Researcher: The target is a bacterial protein-disulfide isomerase, or possibly one domain of it: MERSATLTQPVSAHDHIKGSADAPLTLVEYGDYQCPYCGAAYPVVKRLQKALQKKLRFVFRNFPLTQAHPYALIAAEAAEAAALQDKFWEMHDLLFERQDLLDPDVIHLWAQEIGLNHEKFRNDVKQGIVQERIRKDRQNGILSGVNGTPTFFINGTRYDGSPDYDSMLSVLESELVLHAV

The starting design is a 70-residue minibinder: GPTPEDVFDAIISGGNPPEELEKNLALFAEMIRNGEVPEEEAAEYIKLLEAFLADKPEALAKFKEQMKNA

Predicted complex (target, then binder):
């Protein structure tokens, strides 16, 4: 019996992590800010975070599908450049919540809206200084078995079920029972 | 023309028709065969394509054959 793919790059302090360091559950998403399926999964992840609170930490890694999604790379760069100013999650949320409005010009307006230093943000994106991080995350995703977005891993194992709230919550709660004393 | 990185990005972008995947794999194999990709980088790309094409063994086998034939 063939087992599900496993995450080849463990979650570390270099990741963008939301949630408790002591959380028994780790949900990793490889995603693309212009992918409609990632957009549909975004509110599902928010509901999971609310339901599980301190029991769940969430990790997002960029996997831009640059041929299919012309603004996916610039959006990933925007999130990573915002991370250099400690505002990864603020930009992450705007990129998905306003996915229908995504284009290169509005990203700069959103950077100002969340309080980024605009000149630094513009230079970081223009200079491409976060592109290597994005490339490395995408390559590690490929090696982990990511073949489309979104792809989720629960405690290091690829989640192959339906990406709806009830299905994902059921598996997460099963994993939580397994980690209970 | 496109760079080797552009062609690789097209291969892994997902949602492409099978014929477009086959075309890009053939083009990438040609780039490797012709020396347009440094040998060390080519080895890294091949490792990634082996993982990406794990569920498409015929495409992977064809790609590997195309890298060898002039």
């Amino acid at each position: 019996m063939e087992r599900s793919a496993t995450l080849t790059q463990p979650v570390s302090a270099h990741d963008h992590i939301k949630g408790s360091a002591d959380a028994p559950l780790t949900l990793v998403e490889y995603g693309d800010y212009q992918c409609p399926y990632c957009g549909a999964a975004y509110p599902v992840v928010k509901r999971l975070q609310k339901a599980l609170q301190k029991k769940l930490r969430f990790v997002f890694r960029n996997f831009p599908l640059t041929q299919a999604h012309p603004y996916a790379l610039i959006a990933a760069e925007a999130a990573e450049a915002a991370a250099l100013q400690d505002k990864f999650w603020e930009m992450h949320d705007l990129l998905f919540e306003r996915q229908d409005l995504l284009d290169p010009d509005v990203i700069h307006l959103w950077a100002q809206e969340i309080g980024l230093n605009h000149e630094k943000f513009r230079n970081d994106v223009k200079q491409g200084i976060v592109q290597e991080r994005i490339r490395k995350d995408r390559q590690n995703g490929i090696l982990s078995g990511v073949n489309g977005t979104p792809t989720f891993f629960i405690n290091g194992t690829r989640y192959d079920g339906s990406p709806d709230y009830d299905s994902m919550l059921s598996v997460l709660e099963s994993e939580l029972v397994l980690h209970a004393v | 023309g496109p760079t080797p990185e552009d062609v690789f990005d097209a291969i892994i972008s997902g949602g492409n028709p099978p014929e477009e995947l086959e075309k890009n794999l053939a083009l990438f194999a040609e780039m490797i065969r012709n020396g347009e990709v440094p040998e060390e980088e080519a080895a890294e790309y091949i490792k990634l394509l082996e993982a990406f094409l794990a569920d498409k063994p015929e495409a992977l086998a064809k790609f590997k054959e195309q890298m060898k034939n002039a």

Where do they meet?

Modeller: The structures and binding changes here are computational predictions, not observations. The target offers a helix carrying Arg138, Gln139, Ile142 and Leu143, flanked by loops that include Phe63, Leu65 to Ala68, and Asn147. The binder's first helix reaches Gln67, Arg138 and Ile142, while its third lies against Gln139, Ile142, Leu143 and Asn147. Each trial alters the binder and is compared with the working design, the best version so far.

Researcher: What is the expected outcome of changing serine 13 to isoleucine?

Modeller: Binding is likely impaired. Ser13, in the first helix, hydrogen-bonds to the backbone of the target's Gln67, and with isoleucine no reliable bound structure emerges. A branched hydrocarbon probably suits this polar loop edge poorly. Serine stays.

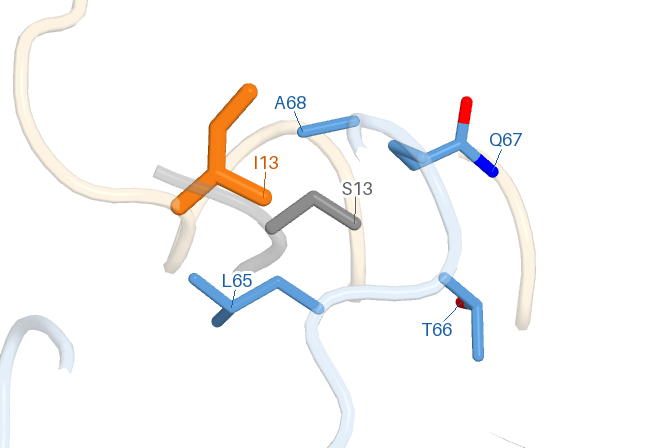
Serine 13 to isoleucine beside the target's Leu65 to Ala68, with the old side chain gray, the new one orange and target residues blue. In every panel, a dashed line is a polar contact in that particular model; some don't hold up in repeat predictions, and the text doesn't count them.

Researcher: Imagine a version differing only by asparagine 16 to aspartate. How does its affinity compare?

Modeller: It is predicted to be higher, and this becomes the working design. Neither residue at this loop position keeps in touch with the target, so the contacts don't explain the gain.

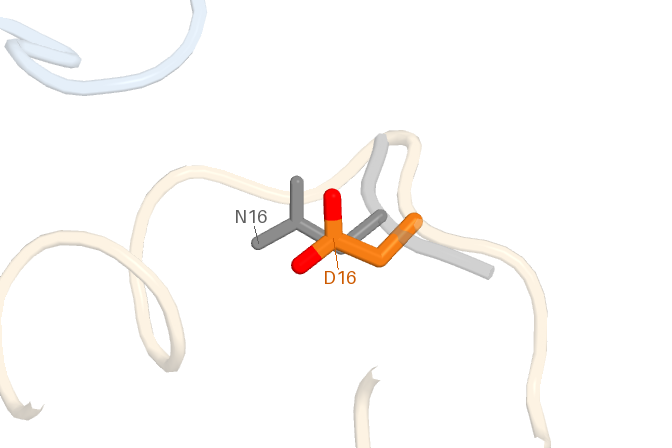
Asparagine 16 to aspartate, with no target residue near enough to draw.

Researcher: Would isoleucine 12 to phenylalanine hurt binding?

Modeller: Yes, it's predicted to hurt badly. Ile12, in the first helix, rests against the target's Arg138 and Ile142. With phenylalanine the binder cannot be placed with any confidence, which suggests the rigid ring is too bulky for that space. Isoleucine stays.

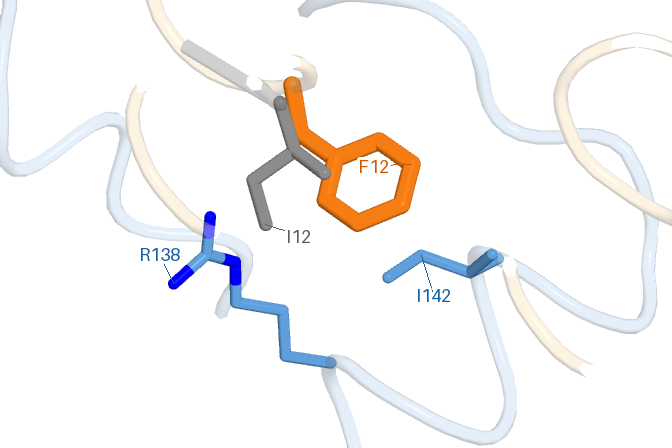
Isoleucine 12 to phenylalanine, with the target's Arg138 and Ile142.

Researcher: With isoleucine 12 to valine, would the binder hold on more firmly?

Modeller: No, less firmly in the prediction, so Ile12 remains. Valine, a carbon shorter, still meets the target's Ile142 but no longer reaches Arg138, although the binder's Ser13 gains a hydrogen bond to Thr66. With larger and smaller residues both faring worse, this spot appears to need a close fit.

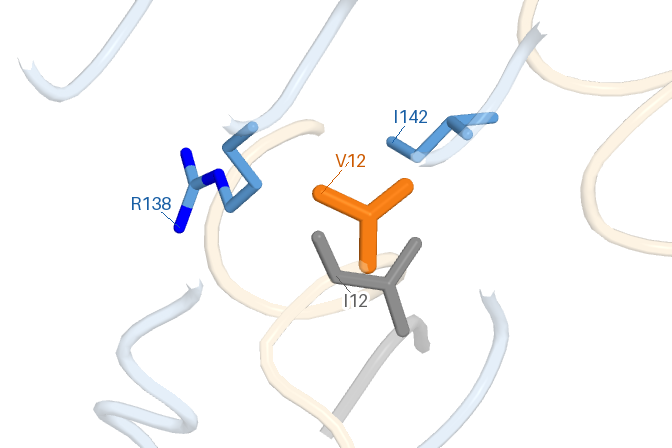
Isoleucine 12 to valine, with the target's Arg138 and Ile142.

Researcher: What should we expect from aspartate 6 to glutamate, serine 13 to aspartate and leucine 48 to glutamate together?

Modeller: Likely comparable binding, and none is carried forward. Position 6, in the first helix, only grazes the target's Gln67 either way. Asp13 keeps serine's contacts and adds a hydrogen bond to the backbone of Ala68. In the third helix, Glu48 hydrogen-bonds to the target's Gln139 but gives up leucine's contact with Leu143. The binder's Ile12 also picks up Phe63, while its Ala51 loses Ile142. Gains and losses may be cancelling.

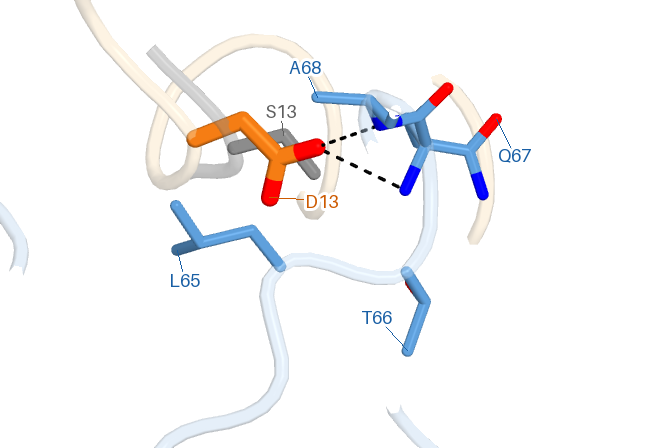
Serine 13 to aspartate, with the target's Leu65 to Ala68.

Researcher: Suppose the only replacement is serine 13 to aspartate. How does affinity compare?

Modeller: The computed affinity is higher, so Asp13 joins the working design. Like serine, it lies against the target's Leu65 and Gln67 and hydrogen-bonds to the Gln67 backbone. It adds a bond to the Ala68 backbone and a salt bridge with Arg138, while the binder's Ile12 trades Arg138 for Phe63. A short carboxylate is good at accepting hydrogen bonds from backbone amides, which plausibly explains the gain.

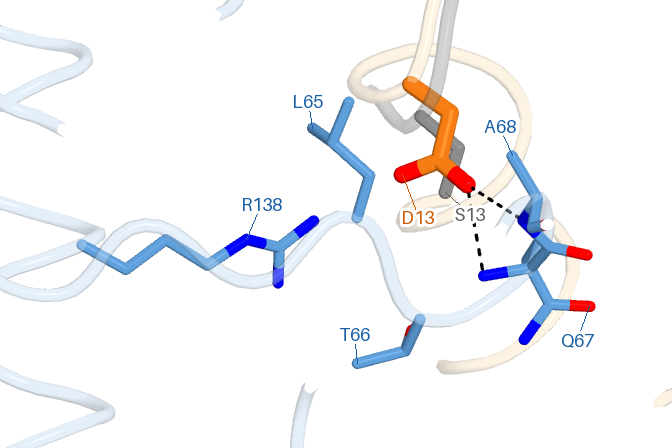
Serine 13 to aspartate, with the target's Leu65 to Ala68 and Arg138.

Researcher: Would aspartate 6 to glutamate hurt on its own?

Modeller: No, likely no real effect, and it isn't kept. Both acids merely brush the target's Gln67, though the binder's Ile12 regains Arg138. Since this replacement is neutral and Asp13 helps, I infer that Glu48 offset the benefit in the earlier combination, perhaps by putting charge beside hydrophobic side chains.

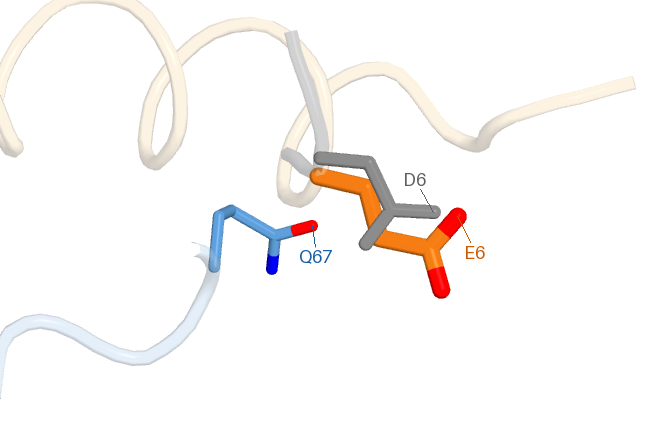
Aspartate 6 to glutamate, with the target's Gln67.

Researcher: Would glycine 15 to tyrosine give a firmer hold?

Modeller: No, the modelled hold is about as firm as before, so glycine stays. Gly15, in the loop after the first helix, has no lasting target contact, whereas tyrosine lies against the target's Leu65, Ala68 and His69. Touching more surface does not automatically improve a design.

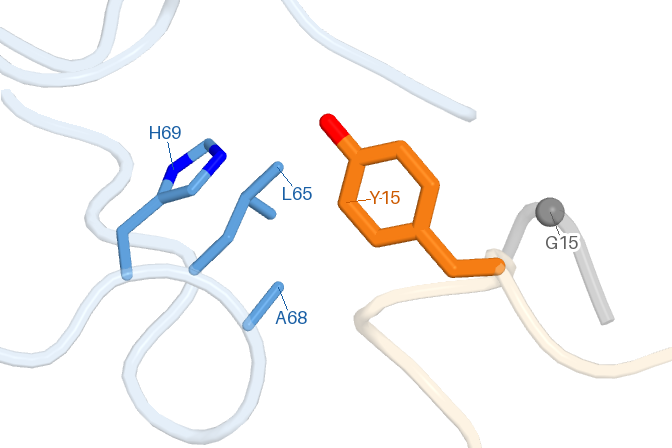
Glycine 15 to tyrosine, with the target's Leu65, Ala68 and His69.

Researcher: What is the expectation for glutamate 50 to aspartate?

Modeller: Binding is likely comparable, leaving the working design unchanged. This third-helix position keeps its charge and makes no consistent target contact with either residue. The binder's Ile12 again picks up Arg138, with no evident benefit.

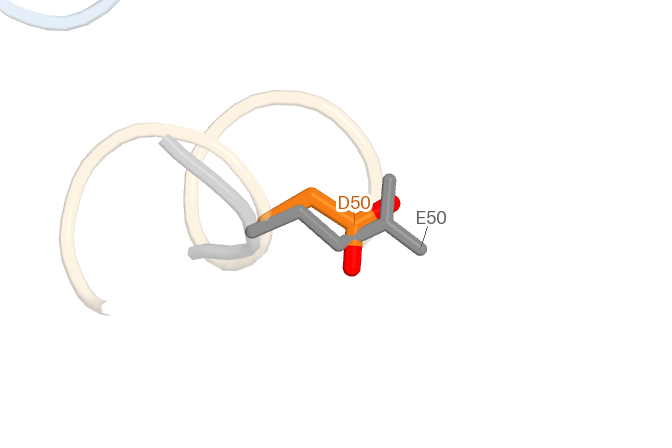
Glutamate 50 to aspartate, with no target residue close enough to show.

Researcher: Picture a version with alanine 51 to proline. Where does its affinity fall?

Modeller: It is predicted to be far lower, so alanine stays. Ala51 sits against the target's Ile142 and Leu143. Proline keeps only Leu143, and the binder's Lys47 loses its own contact with that leucine. Proline cannot donate the backbone hydrogen bond a helix needs, so it probably distorts the third helix where it meets the target.

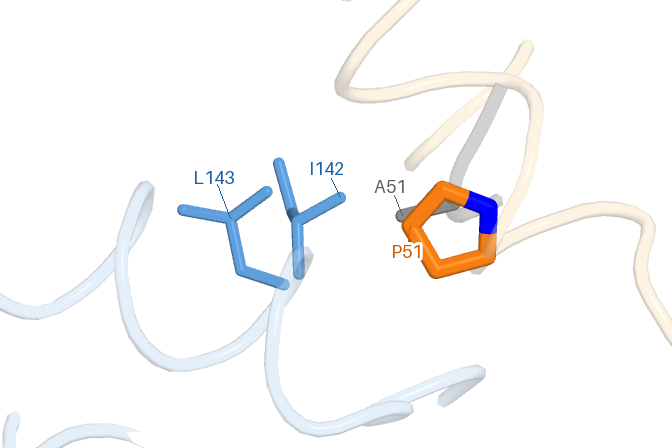
Alanine 51 to proline, with the target's Ile142 and Leu143.

Researcher: Would it hurt to combine aspartate 13 to arginine, leucine 48 to methionine and alanine 51 to leucine?

Modeller: Yes, severely in the prediction, and all are dropped. No dependable binding arrangement emerges. Arginine removes the carboxylate that holds the target's loop and could repel its Arg138, while Met48 and Leu51 change the shapes facing its Ile142 and Leu143. Any of these could contribute, and the trial cannot separate them.

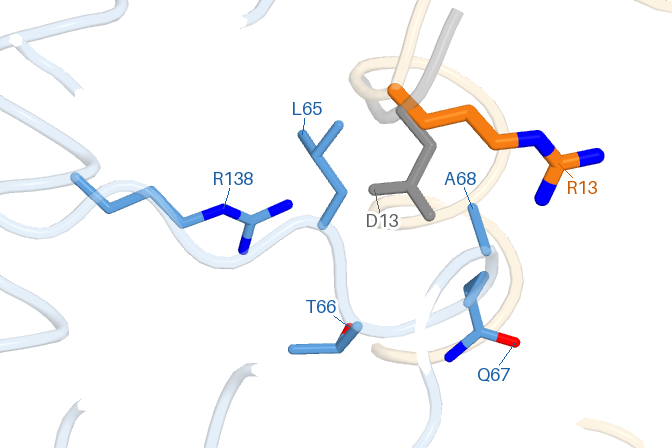
Aspartate 13 to arginine, laid onto the earlier design's pose, with the target's Leu65 to Ala68 and Arg138.

Researcher: Would the binder grip more firmly with aspartate 9 to alanine?

Modeller: No, the expected grip is weaker, so Asp9 stays. From the first helix it hydrogen-bonds to the target's Thr66, touches Gln67 and forms a salt bridge with Arg138. Alanine retains only the Gln67 contact. The carboxylate seems valuable because it engages both the target's loop and its helix.

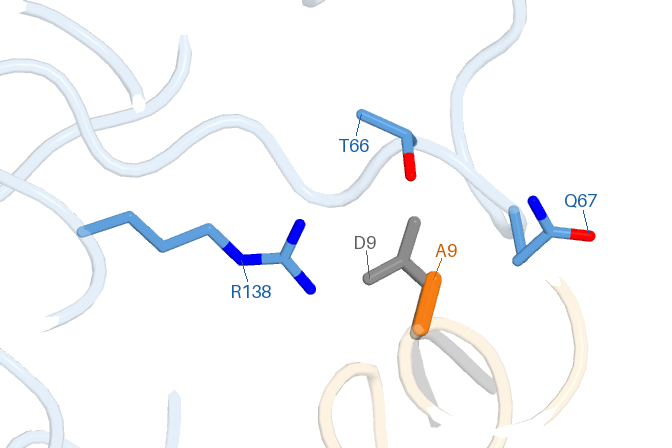
Aspartate 9 to alanine, with the target's Thr66, Gln67 and Arg138.

Researcher: What outcome is expected for lysine 47 to asparagine?

Modeller: Likely comparable binding, and lysine is retained. Lys47, in the third helix, leans on the target's Leu143, which the shorter asparagine hardly reaches. Neither that contact nor the positive charge appears to matter much.

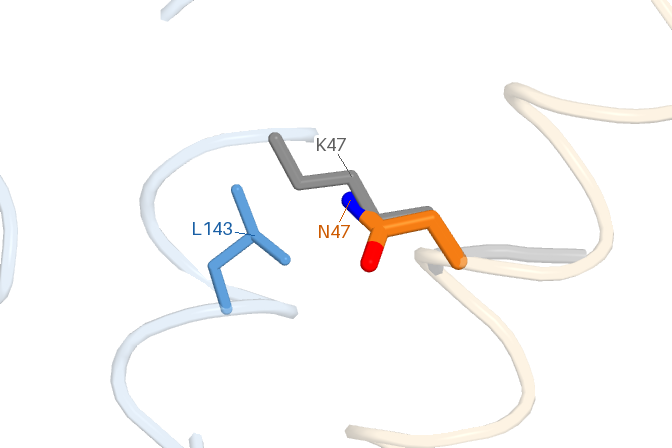
Lysine 47 to asparagine, with the target's Leu143.

Researcher: Imagine aspartate 6 to glutamate, glycine 14 to asparagine and glycine 15 to tyrosine together. How does affinity compare?

Modeller: Predicted affinity is higher, and all three enter the working design. Glu6 still just skims the target's Gln67, and Asn14, in the loop, makes no stable contact, like the glycine before it. Tyr15 now lies against the target's Asn147, a different partner from those it had alone.

The wider interface shifts too. The binder's Ile12 gains Arg138, its Phe52 gains Ile142, and its Asp55 forms a salt bridge with Arg158. Meanwhile Asp13 loses its salt bridge, Lys47 largely leaves Leu143, and Ala51 leaves Ile142. Glu6 and Tyr15 are each neutral alone, but Asn14 is never tried singly, so the credit belongs to the combination.

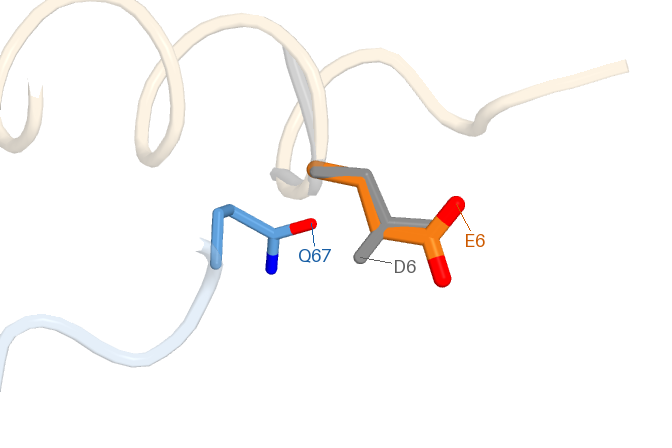
Aspartate 6 to glutamate, with the target's Gln67.

Researcher: Would aspartate 13 to glutamate, tyrosine 15 to methionine and lysine 47 to proline together hurt binding?

Modeller: Yes, they're predicted to hurt, and none is kept. Asp13 by now hydrogen-bonds to the target's backbone at Thr66, Gln67 and Ala68. The longer glutamate loses Ala68, despite adding a bond to the Thr66 side chain and a salt bridge with Arg138. Met15 loses Asn147, and Pro47, like lysine, scarcely meets Leu143, though it may strain the helix. The binder's Ile12 also loses Phe63 and Arg138, and its Phe52 loses Ile142. No single replacement can be blamed.

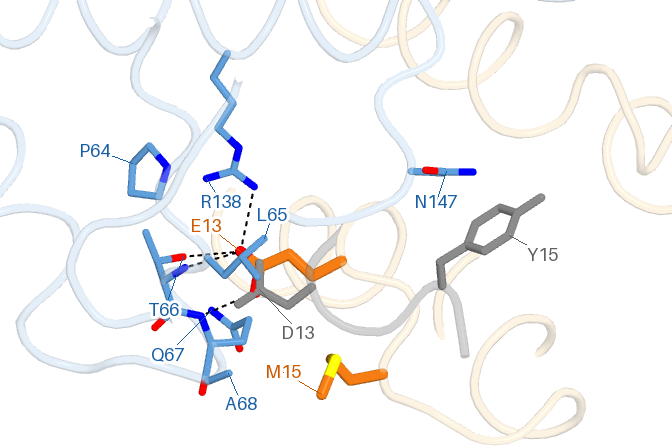
Aspartate 13 to glutamate and tyrosine 15 to methionine, with the target's Pro64 to Ala68, Arg138 and Asn147.

Researcher: Would leucine 48 to isoleucine make the hold firmer?

Modeller: No, the computed hold is much weaker, so leucine stays. Leu48 spans the target's Gln139, Ile142 and Leu143. Isoleucine, equal in size but branched nearer the backbone, misses Leu143, as glutamate does. Shape probably matters here, although that lost contact alone may not explain so large a drop. The binder's Asp13 regains its salt bridge with Arg138 without rescuing the design.

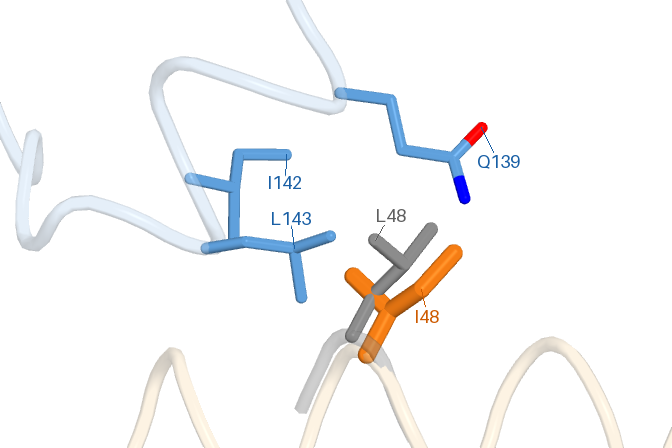
Leucine 48 to isoleucine, with the target's Gln139, Ile142 and Leu143.

Researcher: Which design is best overall?

Modeller: The one carrying Glu6, Asp13, Asn14, Tyr15 and Asp16. Its interface is modelled with confidence, and it is predicted to bind far better than the starting design.

Its sequence is: GPTPEEVFDAIIDNYDPPEELEKNLALFAEMIRNGEVPEEEAAEYIKLLEAFLADKPEALAKFKEQMKNA

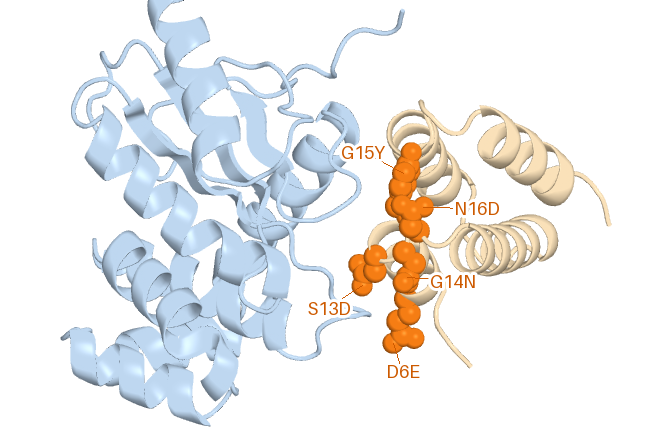
The whole final complex, with the target pale blue, the binder pale orange and side chains that differ from the start as orange spheres.

Researcher: What does this target want from a binder?

Modeller: The predictions favor short acids and closely fitting hydrophobic side chains. The binder's Asp9 links the target's Thr66 and Arg138, while its Asp13 holds the backbone from Thr66 to Ala68. That backbone grip seems more important than Asp13's salt bridge, which the best design lacks.

Around the target's Ile142 and Leu143, they favor isoleucine at binder position 12, leucine at 48 and alanine at 51, supported by Phe8 and Phe52, which are never varied. In the binder's loop, Asp16 helps without direct contact, and Asn14 and Tyr15 help as a set with Glu6. Positions 6, 47 and 50 tolerate modest polar replacements.

The predictions argue against a larger or smaller side chain at 12, isoleucine at 13 or 48, removing the acid at 9, and proline at 51 in the contacting helix.